Side-chain changes in a nanobody designed against a BrnT family toxin

The target is a bacterial toxin of the BrnT family. The site spans several strands, largely hydrophobic, and the adjoining loops, which mix charged, polar and aromatic side chains.

Target sequence: MLINYDPNKSNKNITERGLSFDEVAFFEWKTAIIKQDERFHYPEPRFVAVGFLKGRLHVLCFTPIQNGVRVISFRKANKREVKHYEAIQSSN

Starting nanobody (VHH) sequence: EVKLVESGGGLVQPGGSLRLSCAASGFTFSSFAMAWYRQTPGKQRDLVADISSSGAANAGDSVKGRFTISRDNTKNTVYLQMNSLKPEDTAVYYCTALGIRRTGPVEPYVSWGQGTQVTVSS

Here is the predicted structure of the unmutated complex.
């Protein structure tokens, strides 16, 4: 999977969160909950995925590209997002 | 397999109108975002308009007010109504589907049509 991103955004994320956008390569898509982000008007369609990275839930904002993704933002999920994920998985 | 087939392109005079159609098959159409991109020779493809799976539509600044994207989930078809056409709108127009493919590994997915030529005579 190709992981495309603005290097400046990934460097800022490393500084602020200790989390490189390169780690999206290990994101667990099979169990992720994914929705299109309709909150804003973007120059590209945007999606938000909540899924596991190395055993911890994360929130990935991205646009699909040929053979991969363009990463817009990447962070750990907060407590509310974890509860929401667990609620959806238990209802399935 | 995902298949996108554009139609409705052609030659039109400045100020004229065209309606592009894109017939989709091979995926759950109602769960995908759809978009129109355009490309002129020597340039990258540019987003013209997009419409979410829920029907939320957006158009780029250069075509806002002139172009309208819409979808009909009962016909698996997305449309681009193009009004007040200008020579600058001359391009190949591509239908695009964006979403999550679930017919194997779950993954982000993008698919492109073959393109349809729109020529606005100068």
């Amino acid at each position: 999977m190709l992981i495309n991103y603005d290097p400046n955004k990934s460097n800022k994320n490393i500084t602020e969160r200790g989390l490189s956008f390169d780690e999206v390569a290990f994101f667990e898509w099979k169990t992720a909950i994914i929705k299109q982000d309709e909150r804003f008007h973007y120059p590209e369609p945007r999606f938000v995925a909540v899924g596991f990275l190395k055993g911890r839930l994360h929130v990935l904002c991205f646009t699909p590209i040929q053979n991969g993704v363009r990463v817009i933002s990447f962070r750990k999920a907060n407590k509310r997002e974890v509860k929401h994920y667990e609620a959806i998985q238990s209802s399935n | 397999e995902v298949k996108l087939v554009e139609s409705g392109g052609g030659l039109v005079q400045p100020g004229g109108s065209l309606r592009l159609s894109c017939a989709a098959s091979g995926f759950t159409f109602s769960s995908f975002a759809m978009a129109w991109y355009r490309q002129t020779p020597g340039k990258q493809r540019d987003l013209v308009a997009d419409i979410s799976s829920s029907g939320a539509a957006n158009a780029g600044d250069s075509v806002k007010g002139r172009f309208t994207i819409s979808r009909d989930n009962t016909k698996n078809t997305v449309y681009l109504q193009m009004n007040s056409l200008k020579p600058e709108d001359t391009a190949v127009y591509y239908c695009t589907a964006l979403g999550i493919r679930r017919t194997g590994p779950v993954e982000p997915y993008v698919s492109w049509g073959q393109g349809t030529q729109v020529t606005v005579s100068s």

Residues are numbered sequentially along each chain, not by an antibody scheme. At the start, the binder's CDR3 loop lies over the strands around target I34, F47, F62 and P64, while CDR2 and framework L47 meet the stretch from target Q36 to P45. Every interface here is computer-generated, and every effect on binding is predicted from those structures rather than measured. Each variant is built on, and compared with, the parent, meaning the best design so far.

1. Would G99S/P108A bind better or worse than the parent? Far worse, by prediction. Both positions are in CDR3, where G99 grazes target F47 and P64, and P108 nestles among target M1, W29, F62, P64 and V69. The variant has no reliable modelled pose. Alanine may underfill that hydrophobic patch and serine may crowd the glycine's space, but their effects cannot be separated.

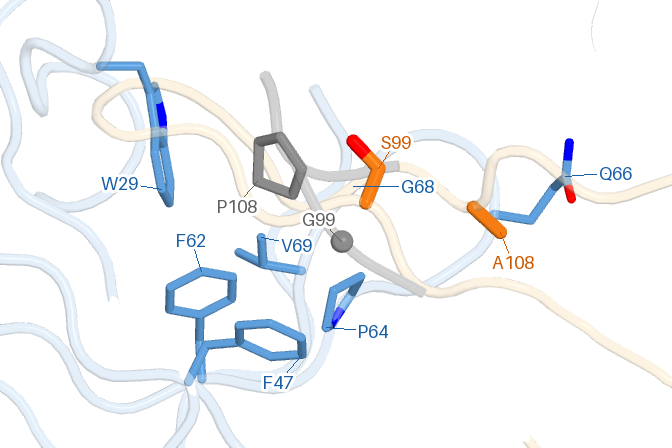
G99S/P108A laid onto the parent's pose near target W29, F47, F62 and P64, with old side chains gray, new ones orange and target residues blue. The close-ups each come from a single predicted structure, whose polar contacts are dashed; the text counts only contacts that most of the models share.

2. Is D50W/P108Y a stronger or weaker binder than the parent? It is predicted to be much weaker. In the parent, CDR2 residue D50 rests against target P45, and P108 occupies the hydrophobic patch. The variant cannot be placed with confidence. Two large aromatic side chains may need more room than the interface offers, though either alone could be responsible.

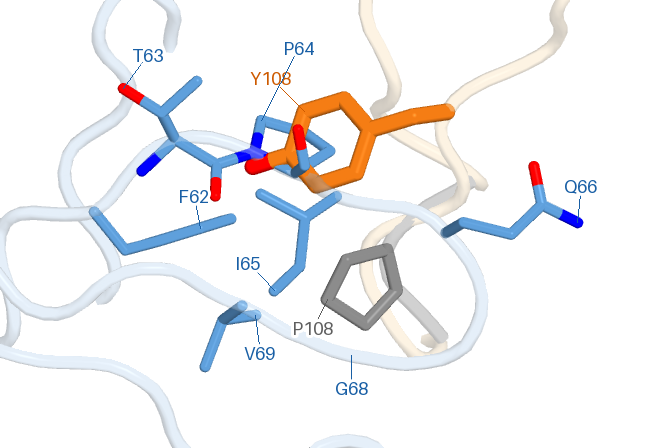
P108Y laid onto the parent's pose near target F62, P64, I65 and V69.

3. In which direction does G99D push binding? Sharply downward, in the prediction. The glycine only brushes target F47 and P64, yet replacing it leaves no dependable pose. Aspartate probably brings bulk and charge into a tight, nonpolar space, or disturbs a CDR3 backbone shape that glycine allows.

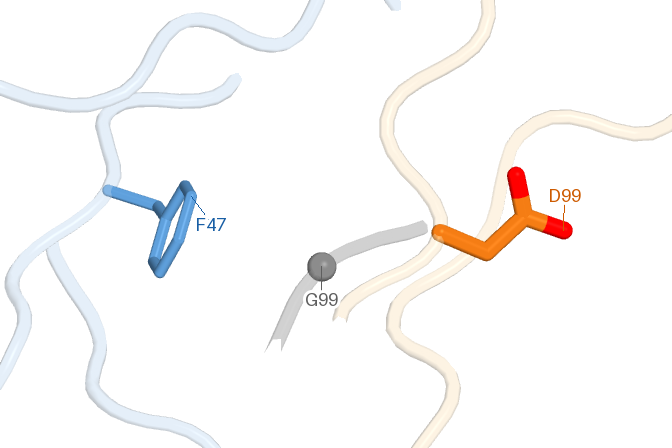
G99D beside target F47.

4. Does N58K/V110P hurt or help binding? It is predicted to hurt badly. In the parent, CDR2 residue N58 touches target H41, and CDR3 residue V110 lies against target I65 and Q66. No trustworthy pose shows what replaces these contacts. Proline restricts the backbone and removes its amide hydrogen, which could distort the end of CDR3, but this pair isolates neither mutation.

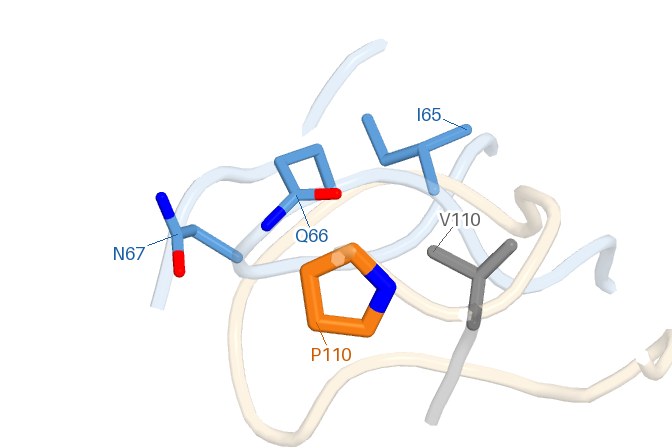
V110P laid onto the parent's pose near target I65, Q66 and N67.

5. Does L98I/P108F leave binding unchanged? No, predicted binding goes down. CDR3 residue L98 normally sits against target P45 and F47, and P108 in the patch around target W29 and F62. The variant's placement is uncertain. Both replacements are hydrophobic, which suggests that this surface needs a particular shape as well as nonpolar character.

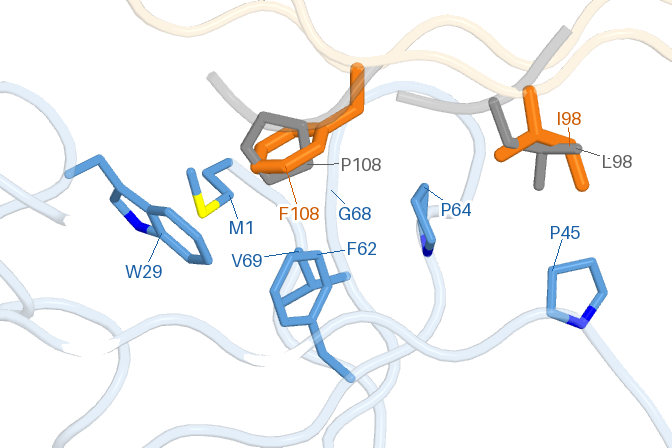
L98I/P108F among target M1, W29, P45, F62, P64 and V69.

6. Does V106I lose affinity for the target? Yes, computed affinity falls. This CDR3 valine leans on W29 and K30 in a target loop. Isoleucine adds just one carbon, yet no convincing pose emerges, so there may be little spare room here.

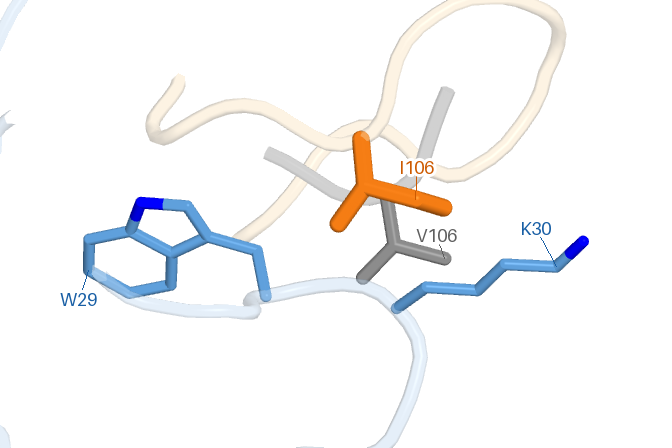
V106I beside target W29 and K30.

7. Would S52E/Y109A bind better or worse than the parent? Far worse, as modelled. CDR2 residue S52 lies against target E38 and hydrogen-bonds to it, while CDR3 residue Y109 only skims target P64. The variant has no settled pose. Glutamate would swap a hydrogen-bond donor for a charge that repels E38, although losing the tyrosine might also unsettle CDR3.

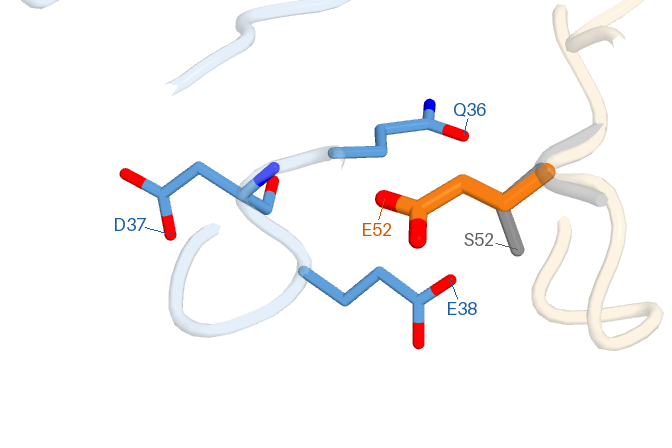
S52E laid onto the parent's pose near target Q36, D37 and E38.

8. Is V110M a stronger or weaker binder than the parent? Stronger, by prediction. Methionine keeps the valine's contacts with target I65 and Q66 and adds target P64. Its longer, flexible side chain probably follows the nonpolar strand surface more closely. V110M is carried forward in the new parent.

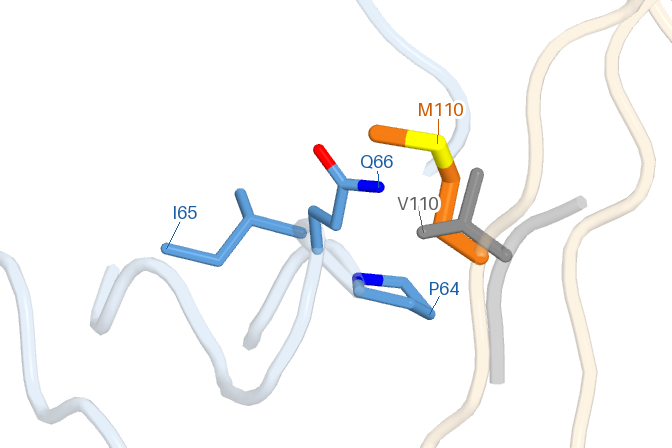
V110M beside target P64, I65 and Q66.

9. In which direction does L98H/P108V push binding? Steeply downward, as computed. In this parent, L98 contacts target P45, F47 and P64, and P108 contacts target M1, W29, P64 and V69. The variant cannot be reliably positioned. Histidine may be too polar for its surroundings, and valine lacks the ring with which proline may hold CDR3 in shape.

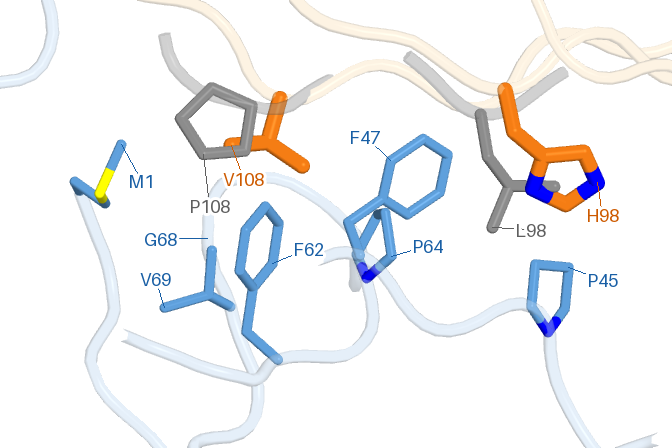
L98H/P108V among target M1, P45, F47, F62, P64 and V69.

10. Does S53L/L98I hurt or help binding? It is expected to hurt. In CDR2, leucine turns a glancing contact with target Q36 into a fuller one, while I98 keeps target P45, F47 and P64 as partners. Elsewhere, binder I100 gains target F62 and binder M110 loses target Q66. These contacts do not clearly explain the decline, and L98I again comes with a second mutation.

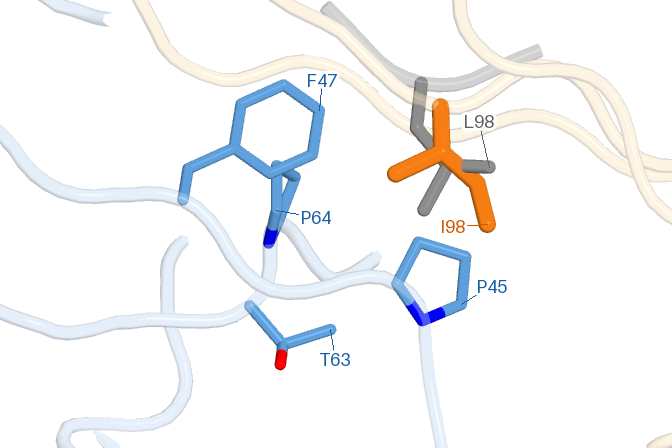
L98I beside target P45, F47, T63 and P64.

11. Does I100F leave binding unchanged? No, predicted binding drops steeply. The CDR3 isoleucine rests on target I34, and with phenylalanine no credible pose is found. A broad, rigid ring may fit poorly against this strand, even though it is hydrophobic.

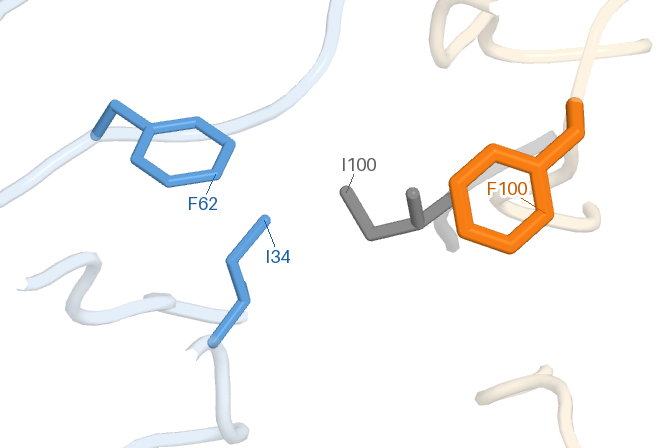
I100F laid onto the parent's pose near target I34 and F62.

12. Does S54W/M110F lose affinity for the target? Yes, the predicted loss is large. In the parent, CDR2 residue S54 hydrogen-bonds to target E38, and M110 runs along target P64, I65 and Q66. The new contacts are uncertain. Losing the serine hydroxyl, trading flexible methionine for a ring, or both could account for the result.

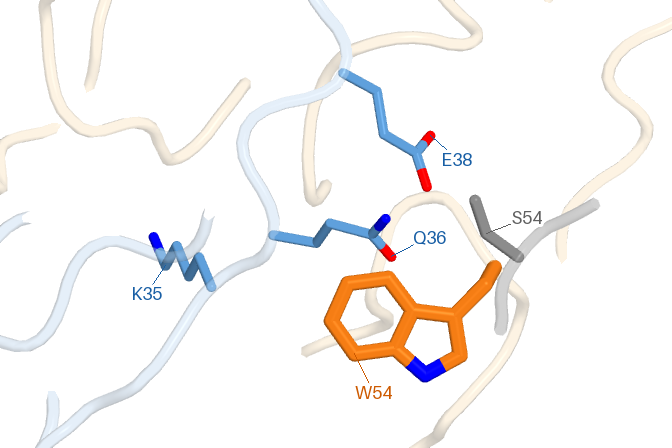
S54W beside target K35, Q36 and E38.

13. Would A59Y/M110S bind better or worse than the parent? Much worse, by prediction. CDR2 residue A59 makes no consistent contact with the target, whereas M110 covers target P64 through Q66. No dependable pose results. Serine seems too short and polar to replace that packing, though an indirect effect of the tyrosine cannot be excluded.

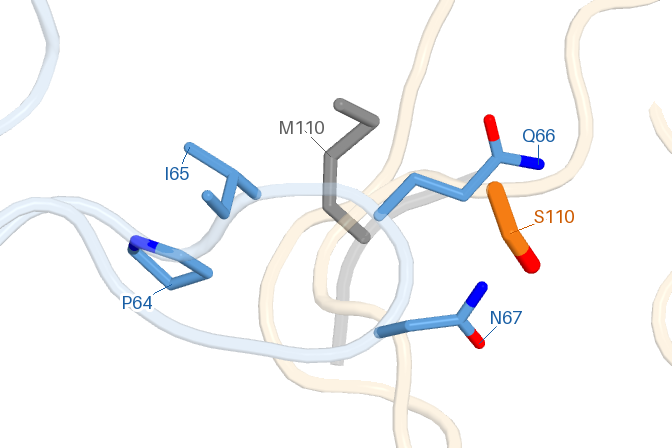
M110S laid onto the parent's pose near target P64, I65, Q66 and N67.

14. Is S52T a stronger or weaker binder than the parent? Far weaker, as computed. Threonine retains a hydroxyl like the one serine offers to target E38, yet the variant finds no reliable pose. Its extra methyl group may crowd the contact or turn the hydroxyl away, so size appears to matter alongside hydrogen bonding.

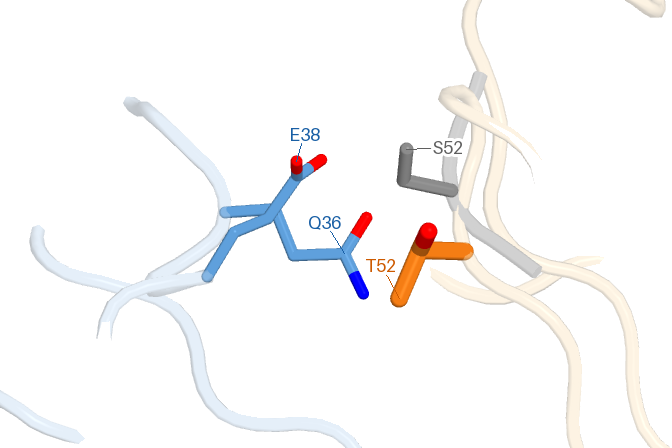
S52T beside target Q36 and E38.

15. In which direction does V106W push binding? Strongly downward, in the prediction. Valine fits against target W29 and K30, while the tryptophan variant cannot be confidently placed. Isoleucine does worse here and the much larger tryptophan far worse, which supports the idea of limited space.

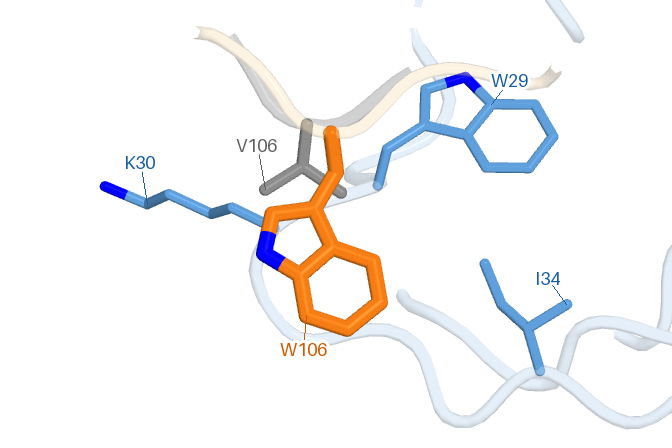
V106W beside target W29, K30 and I34.

16. Does D50Q/I100M hurt or help binding? It is predicted to help. Q50 keeps the contact with target P45, adds target F40 and hydrogen-bonds to target Q36. M100 keeps target I34 and reaches target W29. Binder A56 and N58 also settle against target F40, with N58 giving up its packing and hydrogen bond to target H41. A neutral amide may suit these nonpolar neighbors better than aspartate, and methionine may bend where phenylalanine cannot. Neither can be credited alone, and both are carried forward.

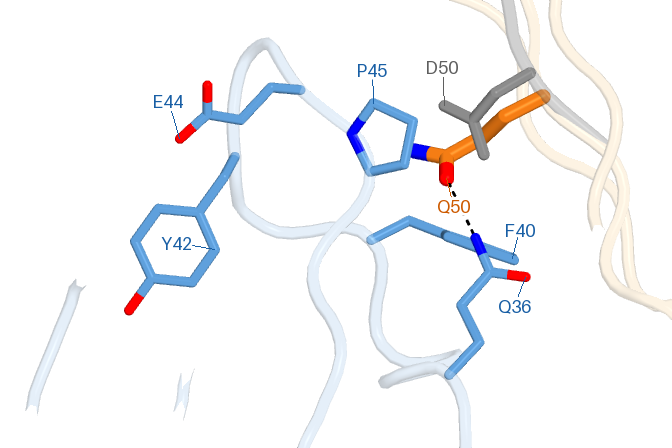
D50Q among target Q36, F40, Y42, E44 and P45.

17. Does A57V leave binding unchanged? No, modelled binding falls sharply. This CDR2 alanine only grazes target F40, and valine makes no lasting contact with the target. So faint a contact hardly explains the drop. The branched side chain may instead disturb the shape of CDR2.

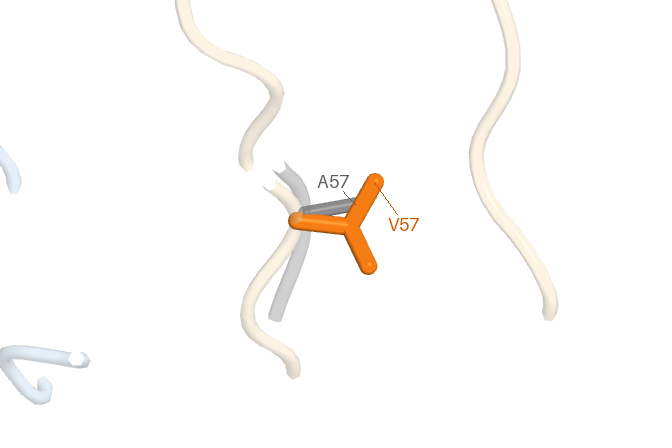
A57V with the parent laid onto the variant's pose and no target residue close enough to be drawn.

18. Does L98E/G99N lose affinity for the target? Yes, a great deal, by prediction. In the parent, L98 lies against target P45, F47 and P64, and G99 lightly touches that same P64. The variant has no trustworthy pose. Glutamate would place a charge on a hydrophobic surface, and asparagine may intrude where even a small side chain is unwelcome.

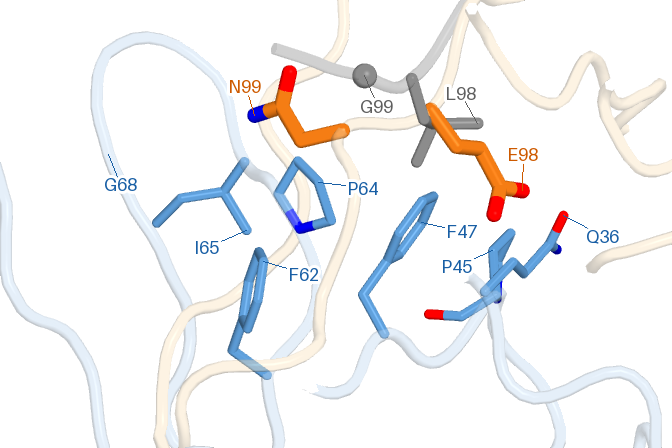
L98E/G99N laid onto the parent's pose near target Q36, P45, F47, F62 and P64.

19. Would A33L/N58K bind better or worse than the parent? Better, as predicted. In CDR1, A33 scarcely reaches target Q36 and F47, whereas leucine presses against both and against target P45. K58 keeps the asparagine's contact with target F40. Binder S31 and S53 gain backbone hydrogen bonds to target Q36, and framework D46 gains a hydrogen bond to target Y42. Meanwhile, binder Q50 loses its bond to target Q36 and binder A56 leaves target F40. Leucine plausibly fills a gap, but its share cannot be separated from the lysine's. Both mutations are kept.

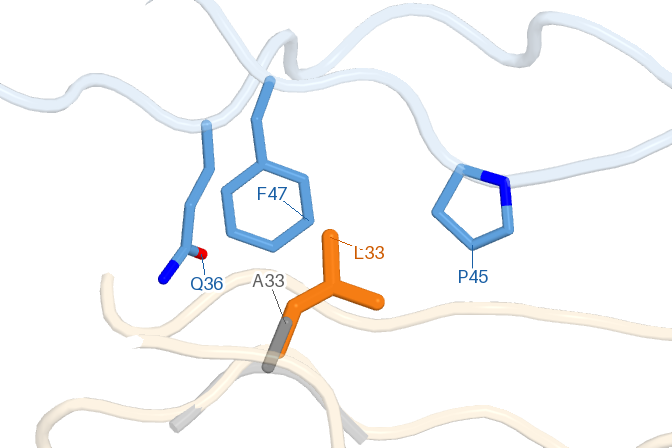
A33L beside target Q36, P45 and F47.

The best design overall is A33L/D50Q/N58K/I100M/V110M. It is predicted to bind far better than the starting nanobody, and its interface is modelled with confidence.

Final sequence: EVKLVESGGGLVQPGGSLRLSCAASGFTFSSFLMAWYRQTPGKQRDLVAQISSSGAAKAGDSVKGRFTISRDNTKNTVYLQMNSLKPEDTAVYYCTALGMRRTGPVEPYMSWGQGTQVTVSS

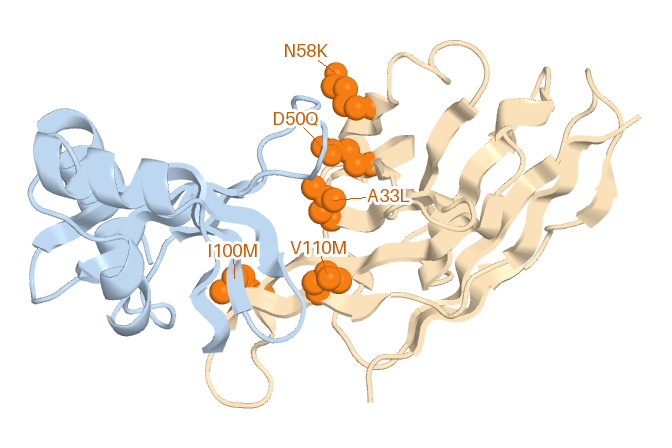
The whole final complex, with the target pale blue, the binder pale orange and the side chains that differ from the start as orange spheres.

Against this target, the predictions favor a CDR3 with closely fitted hydrophobic side chains. Binder L98 covers target P45, F47 and P64, binder P108 sits among target M1, W29, F62, P64 and V69, and compact V106 meets target W29 and K30. Flexible methionine is favored at binder position 110, along target P64 to Q66, and, together with D50Q, at position 100, against target W29 and I34.

Across the rest of the site, they favor small hydrogen-bond donors, binder S52 and S54, facing target E38. Binder L47, Q50 and K58 gather around target F40, with the neutral Q50 also bonding to the backbone of target R39. Binder L33 adds nonpolar bulk beside target P45 and F47, while hydrogen bonds link binder S31 and S53 to target Q36, and binder D46 to target Y42. The support for L33, Q50, K58 and M100 comes only from paired mutations.

The clearest things to avoid in the binder, each predicted to weaken binding on its own, are aspartate in place of G99, phenylalanine at 100, larger side chains at 106, and branching at 52 or 57. Every variant that replaces L98, P108 or M110 also fares worse, though always with a second mutation present. Overall, the predictions favor flexible or aliphatic side chains where there is room to reach the target, and disfavor new aromatic rings or negative charges in places that are already closely packed.